Researcher: The target is the cyanobacterial phycobilisome degradation protein NblA: MHMVLIRDIAHNAITTGSLSLANEQKLRLMLKQKYEQEDLEAFMNLQQAVILGKVKQQSRQIAS

The starting nanobody, numbered sequentially along its chain, is: QVQLVESGGGLVQTGDSLRLSCAASGRTGSVYSMGWFRQAPGKERELVAAIVILLGDTYYADFAKGRFTISRDNAKNMLYLRMSSLKPEDTAVYYCAASKSVLQRLTPESADYWGQGTQVTVSS

Modeller: All structures and outcomes here are computed predictions, and none has been tested experimentally.

Researcher: Does Leu54Phe, in the nanobody's CDR2, hurt binding?

Modeller: Yes, predicted binding is weaker. Leu54 lies against the target's Phe43, Leu46, Gln47 and Val50, and its backbone hydrogen-bonds to Gln47 and Gln57. The variant cannot be placed reliably on the target, so the cause is uncertain, though the ring may fit poorly in this particular design. The starting sequence remains the parent, the best design so far.

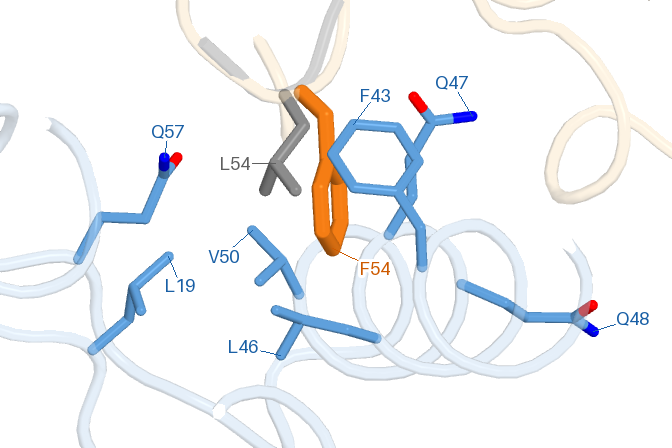
Leu54Phe laid onto the parent's pose near target Phe43, Leu46 and Gln47, with the old side chain gray, the new one orange and target residues blue. In every panel, a dashed line is a polar contact in that particular model; the discussion ignores those that don't recur across predictions.

Researcher: Can I order Leu55Val without worrying about losing binding?

Modeller: No, binding is expected to drop. Leu55, also in CDR2, rests against the target's Arg28 and Phe43, with a backbone hydrogen bond to Arg28. Valine gives no dependable pose, perhaps because it is too short to cover that surface. Leucine stays.

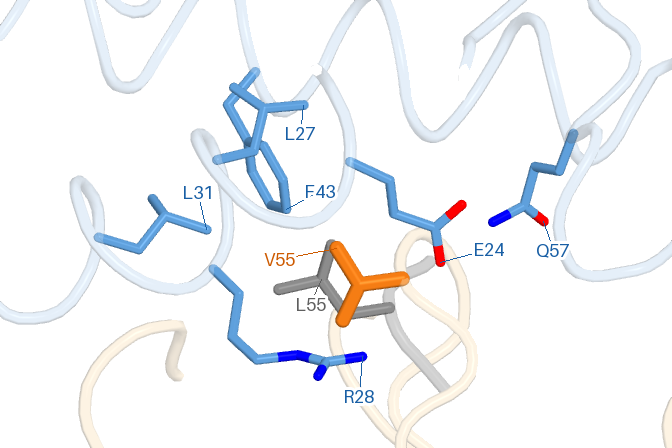
Leu55Val near target Leu27, Arg28 and Phe43.

Researcher: What's the binding verdict on Tyr32Phe, in CDR1?

Modeller: Favorable: stronger predicted binding. Tyr32 touches the target's Phe43, and phenylalanine keeps that contact while adding Met44. Losing the hydroxyl probably lets the ring settle better against these nonpolar side chains. This variant becomes the parent.

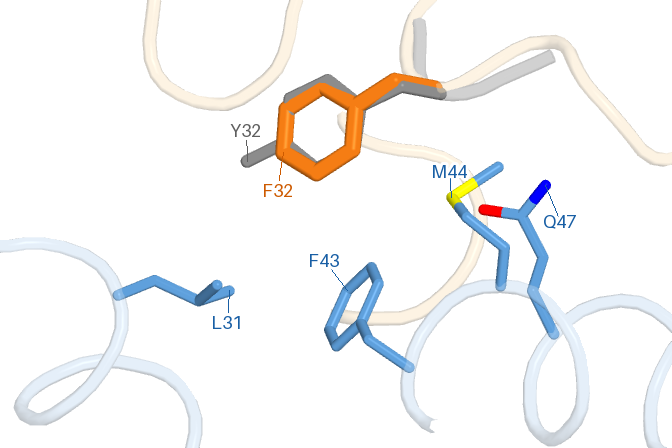
Tyr32Phe near target Phe43 and Met44.

Researcher: Should I prioritize Leu103Phe when choosing which binders to make?

Modeller: No, computed binding falls. Leu103, in CDR3, leans on Tyr35 in a target loop. Phenylalanine could in principle stack with that tyrosine, but the variant's placement is uncertain. A rigid, bulky ring may be awkward here, and the parent is unchanged.

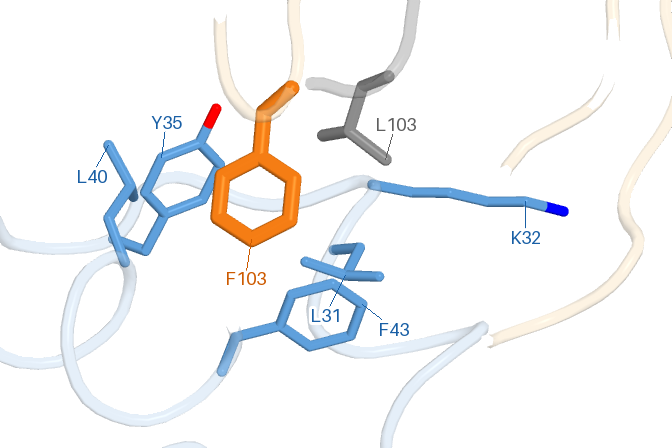
Leu103Phe near target Leu31, Lys32 and Tyr35.

Researcher: Is binding to the target preserved in the Leu55Lys variant?

Modeller: No, the predicted loss is large. In this parent, Leu55 touches the target's Leu27, Arg28 and Phe43. No reliable pose emerges with lysine, which would presumably put a positive charge on a largely nonpolar patch and beside the like charge of Arg28. It is discarded.

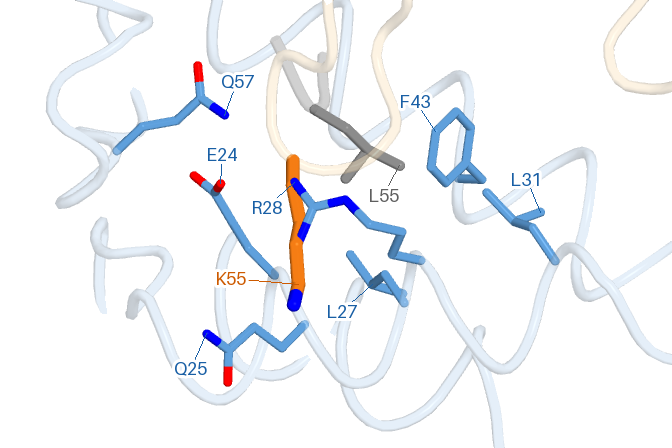
Leu55Lys laid onto the parent's pose near target Leu27, Arg28 and Phe43.

Researcher: Does Leu54Met strengthen binding?

Modeller: No, modelled binding gets weaker. Leu54 still nestles among the target's Phe43, Leu46, Gln47 and Val50, whereas the methionine variant has no trustworthy placement. Methionine is also hydrophobic, so that property alone seems insufficient, and its flexibility may be a cost. The parent keeps Leu54.

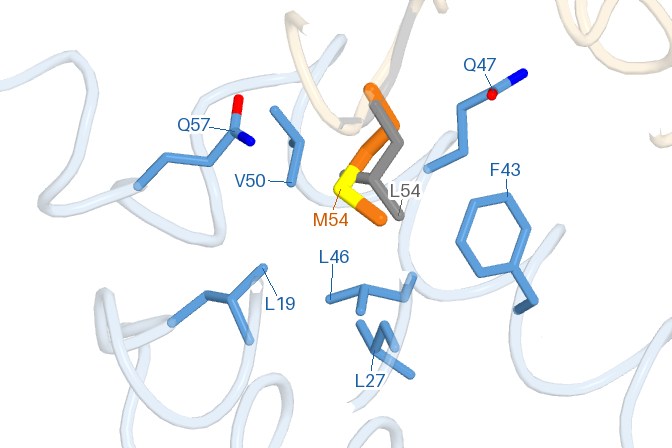
Leu54Met near target Phe43, Leu46, Gln47 and Val50.

Researcher: Does Ile53Val, in CDR2, hurt binding?

Modeller: No, predicted binding is essentially unchanged. Both side chains touch the target's Gln47, so isoleucine's extra carbon appears to matter little. Val53 also forms a backbone hydrogen bond to the target's Arg60, but with no clear benefit, and Ile53 is retained.

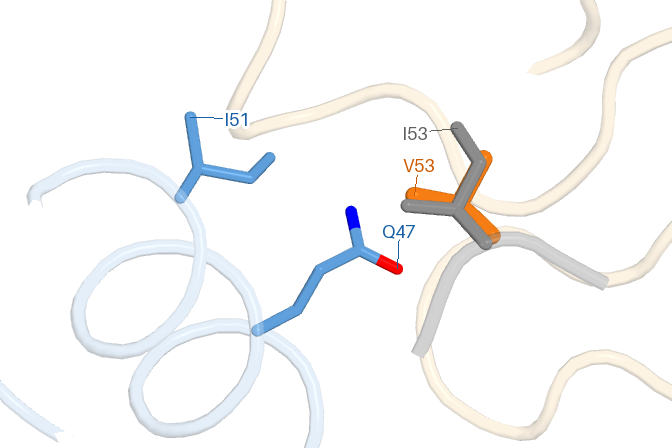
Ile53Val near target Gln47 and Ile51.

Researcher: Can I order Leu55Phe without risking weaker binding?

Modeller: Yes, binding is predicted to improve. Phe55 keeps leucine's contacts with the target's Leu27, Arg28 and Phe43, including the backbone hydrogen bond to Arg28, and extends to Glu24 and Leu31. The broad ring likely covers this helical surface more fully, including the nonpolar stems of the charged residues. Although the binder's Leu54 loses touch with target Leu46, this is the new parent.

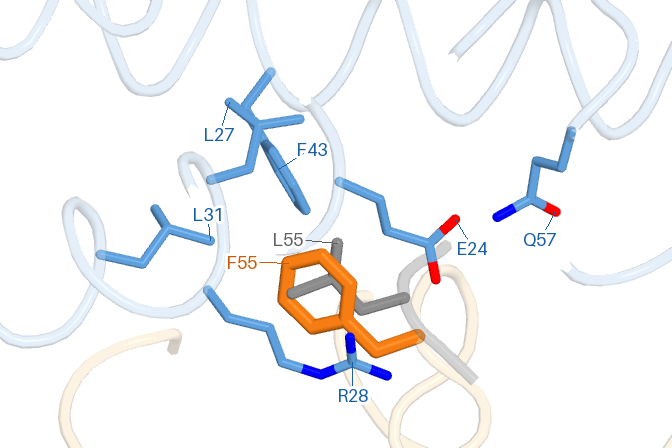
Leu55Phe near target Glu24, Leu27, Arg28, Leu31 and Phe43.

Researcher: What's the verdict on Phe55Val?

Modeller: Unfavorable: much weaker predicted binding. Phe55 spans the target's Glu24, Leu27, Arg28, Leu31 and Phe43, while valine again leaves the pose unresolved. Valine already trailed leucine, and it probably covers far too little of the area the ring occupies. Phe55 stays.

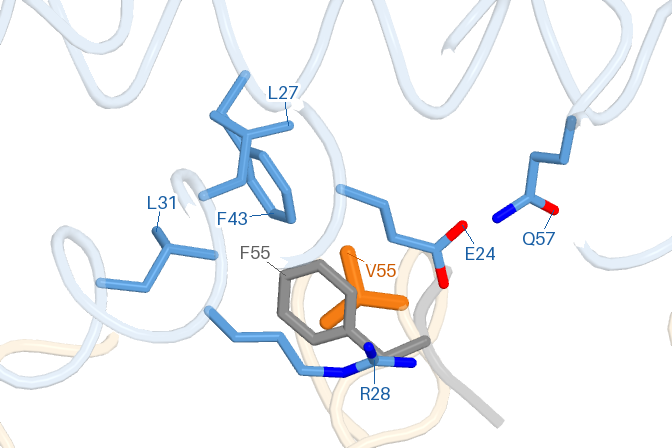
Phe55Val near target Glu24, Leu27, Arg28 and Leu31.

Researcher: Should I prioritize Gly29Gln, in CDR1?

Modeller: No, expected binding falls. Gly29 makes a backbone hydrogen bond to the target's Gln47. Glutamine loses that bond and rests against target Gln48 instead, with no new polar partner. That seems a poor exchange, and it is not carried forward.

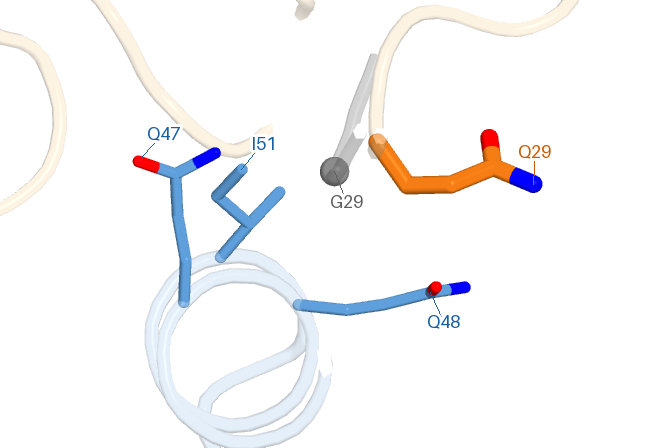
Gly29Gln near target Gln47, Gln48 and Ile51.

Researcher: Is binding preserved with Leu103Lys?

Modeller: Preserved and improved, according to the prediction. Lysine maintains leucine's contact with the target's Tyr35 and adds hydrogen bonds to the backbone of target Leu31 and Gln33. Its flexible carbon chain can lie along the ring while its amino group reaches backbone carbonyls, something neither leucine nor phenylalanine offers. Lys103 joins the parent.

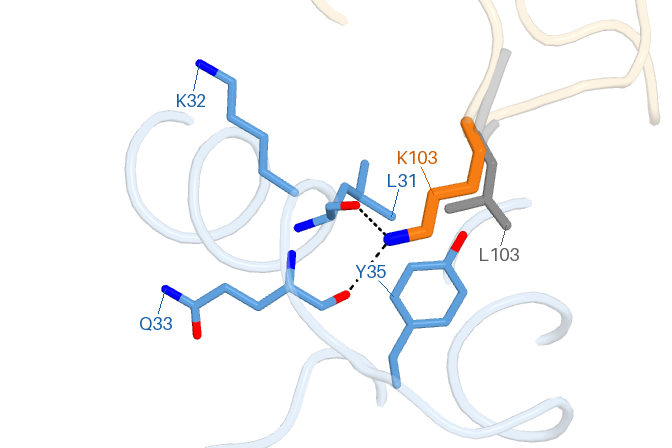
Leu103Lys near target Leu31, Gln33 and Tyr35.

Researcher: Does Val102Ile, in CDR3, strengthen binding?

Modeller: No, computed binding weakens. Val102 touches the target's Leu31 and Leu40, and isoleucine additionally reaches Met44. However, the binder's Phe32 loses its own contact with Met44, and Phe55 loses its backbone hydrogen bond to target Arg28. The larger side chain may gain its contact by displacing better ones, so valine remains.

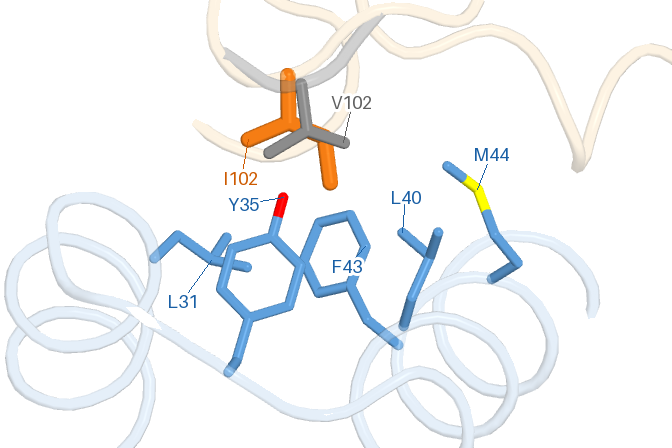
Val102Ile near target Leu31, Leu40 and Met44.

Researcher: Does Gly29Arg hurt binding?

Modeller: No, it is predicted to help. Like glutamine, arginine gives up glycine's backbone hydrogen bond to the target's Gln47 and lies against Gln48. It also hydrogen-bonds to target Asn45, and that longer polar reach plausibly makes the difference. This variant becomes the parent.

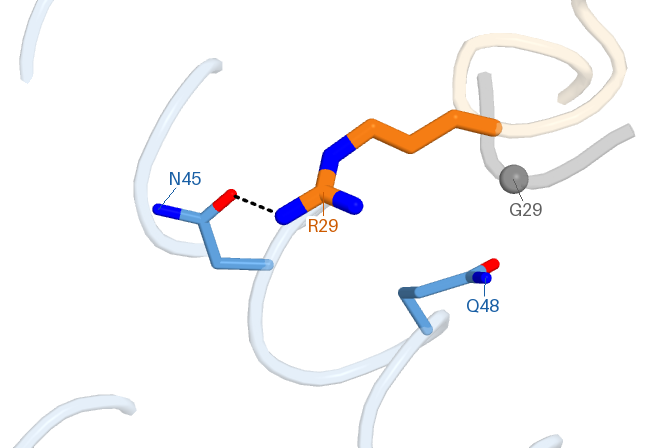
Gly29Arg near target Asn45 and Gln48.

Researcher: Can I order Leu54Phe on this parent without worrying about losing binding?

Modeller: Yes, here the prediction is stronger binding. Leu54 touches the target's Phe43, Gln47 and Val50. Phe54 gives up Val50 but adds Leu19, Glu24, Leu27 and Leu46, filling a mostly hydrophobic site and keeping the backbone hydrogen bonds to Gln57 and Arg60. The binder's Arg29 gains a salt bridge to target Glu41 and a contact with Met44. Meanwhile, Phe55 leaves target Phe43, and Lys103 loses its hydrogen bond to target Leu31.

The same replacement lowered predicted binding in the starting design. The intervening changes may let the loops sit differently and admit the ring, but no variant shows which is responsible. Phe54 is carried forward.

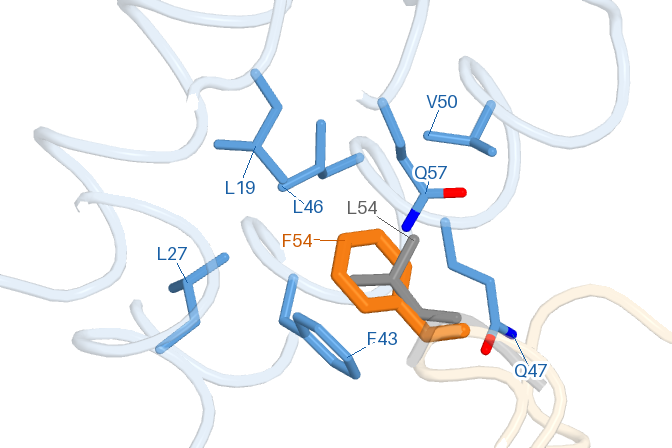
Leu54Phe near target Leu19, Leu27, Phe43, Leu46 and Gln47.

Researcher: What's the binding verdict on Phe55Leu?

Modeller: Unfavorable: predicted binding falls sharply. Phe55 now covers the target's Glu24, Leu27, Arg28 and Leu31, and restoring leucine leaves no convincing pose. Both this variant and the earlier, unsuccessful Leu54Phe pair Phe54 with Leu55, which suggests that the ring at 54 depends on its aromatic neighbor. The parent keeps both.

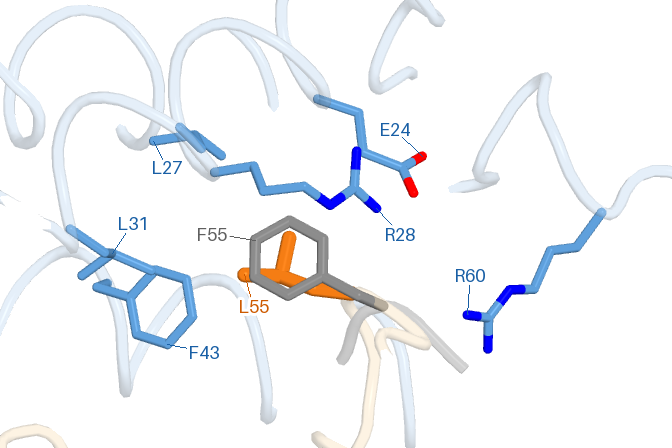
Phe55Leu near target Glu24, Leu27, Arg28 and Leu31.

Researcher: Should I prioritize Phe32Asp?

Modeller: No, modelled binding drops steeply. Phe32 sits against the target's Leu40, Phe43, Met44 and Gln47, whereas aspartate holds no consistent contact. The binder's Ile53 also loses target Gln47, and new contacts from Phe55 to target Phe43 and Val102 to target Leu40 do not compensate. A short, charged side chain is probably ill suited to this greasy patch. Phe32 stays.

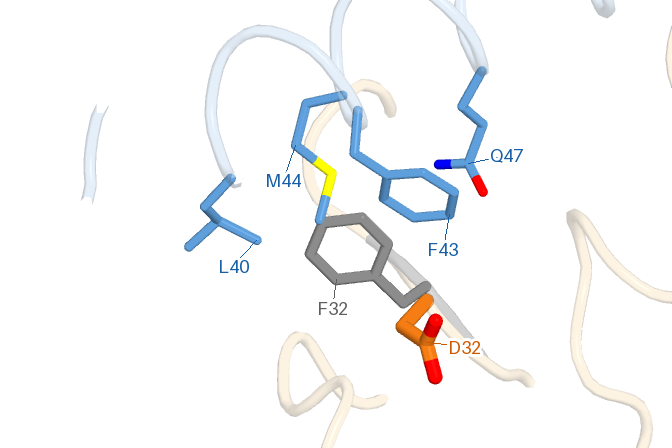
Phe32Asp near target Leu40, Phe43, Met44 and Gln47.

Researcher: Is binding preserved in the Phe55Tyr variant?

Modeller: No, it is predicted to be reduced. Tyrosine keeps the target's Glu24 and Arg28 but loses Leu27 and Leu31. It hydrogen-bonds to the backbone of Arg28, its own backbone bonds to target Arg60, and the binder's Val102 picks up target Leu40. Accommodating the hydroxyl seems to draw the ring away from the leucines, at a cost those gains do not repay. The parent stands.

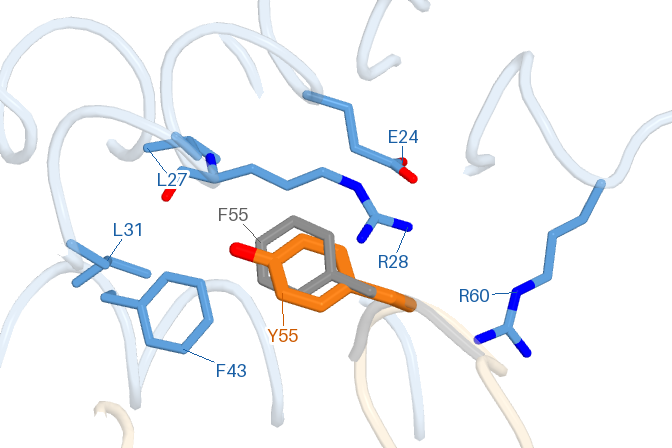
Phe55Tyr near target Glu24, Leu27, Arg28, Leu31 and Arg60.

Researcher: Which design comes out best overall?

Modeller: The one carrying Gly29Arg + Tyr32Phe + Leu54Phe + Leu55Phe + Leu103Lys. Its predicted binding is far better than the starting design's, and its interface is modelled with confidence.

Its sequence is: QVQLVESGGGLVQTGDSLRLSCAASGRTRSVFSMGWFRQAPGKERELVAAIVIFFGDTYYADFAKGRFTISRDNAKNMLYLRMSSLKPEDTAVYYCAASKSVKQRLTPESADYWGQGTQVTVSS

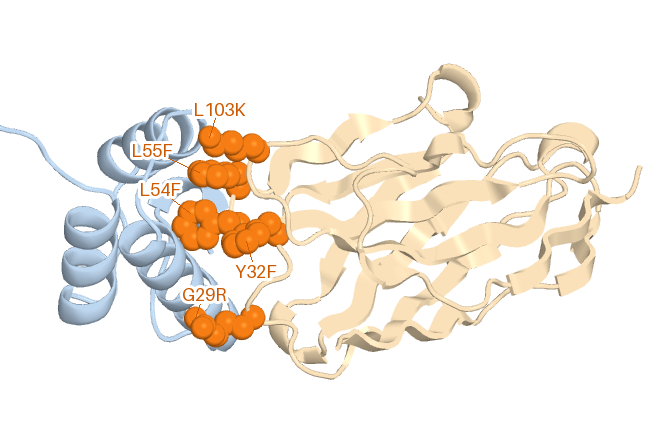
The whole final complex, with the target pale blue, the binder pale orange and side chains that differ from the start as orange spheres.

Researcher: What does this target want from a binder?

Modeller: The predictions favor phenylalanines against its nonpolar helical surfaces. The binder's Phe32 covers target Leu40, Phe43 and Met44, while Phe55 covers Leu27, Leu31 and the adjacent Glu24 and Arg28. Phe54 fits among target Leu19, Leu27, Phe43 and Leu46, but is favored only in the later design, with Phe55 present.

Around that core, they favor long, positively charged side chains. Arg29 reaches target Glu41 and Asn45, and Lys103 lies along Tyr35, although its hydrogen bonds do not persist in the final model. The binder's Asp57, never varied, forms a salt bridge with target Arg28, and position 53 accepts isoleucine or valine.

The predictions argue against tyrosine or the charged residues tried at 32 and 55, smaller side chains at 55, methionine at 54, glutamine at 29, isoleucine at 102 and phenylalanine at 103. Added contacts appear to help only when the rest of the interface can accommodate them, so a rejected replacement can deserve another look once its neighbors change.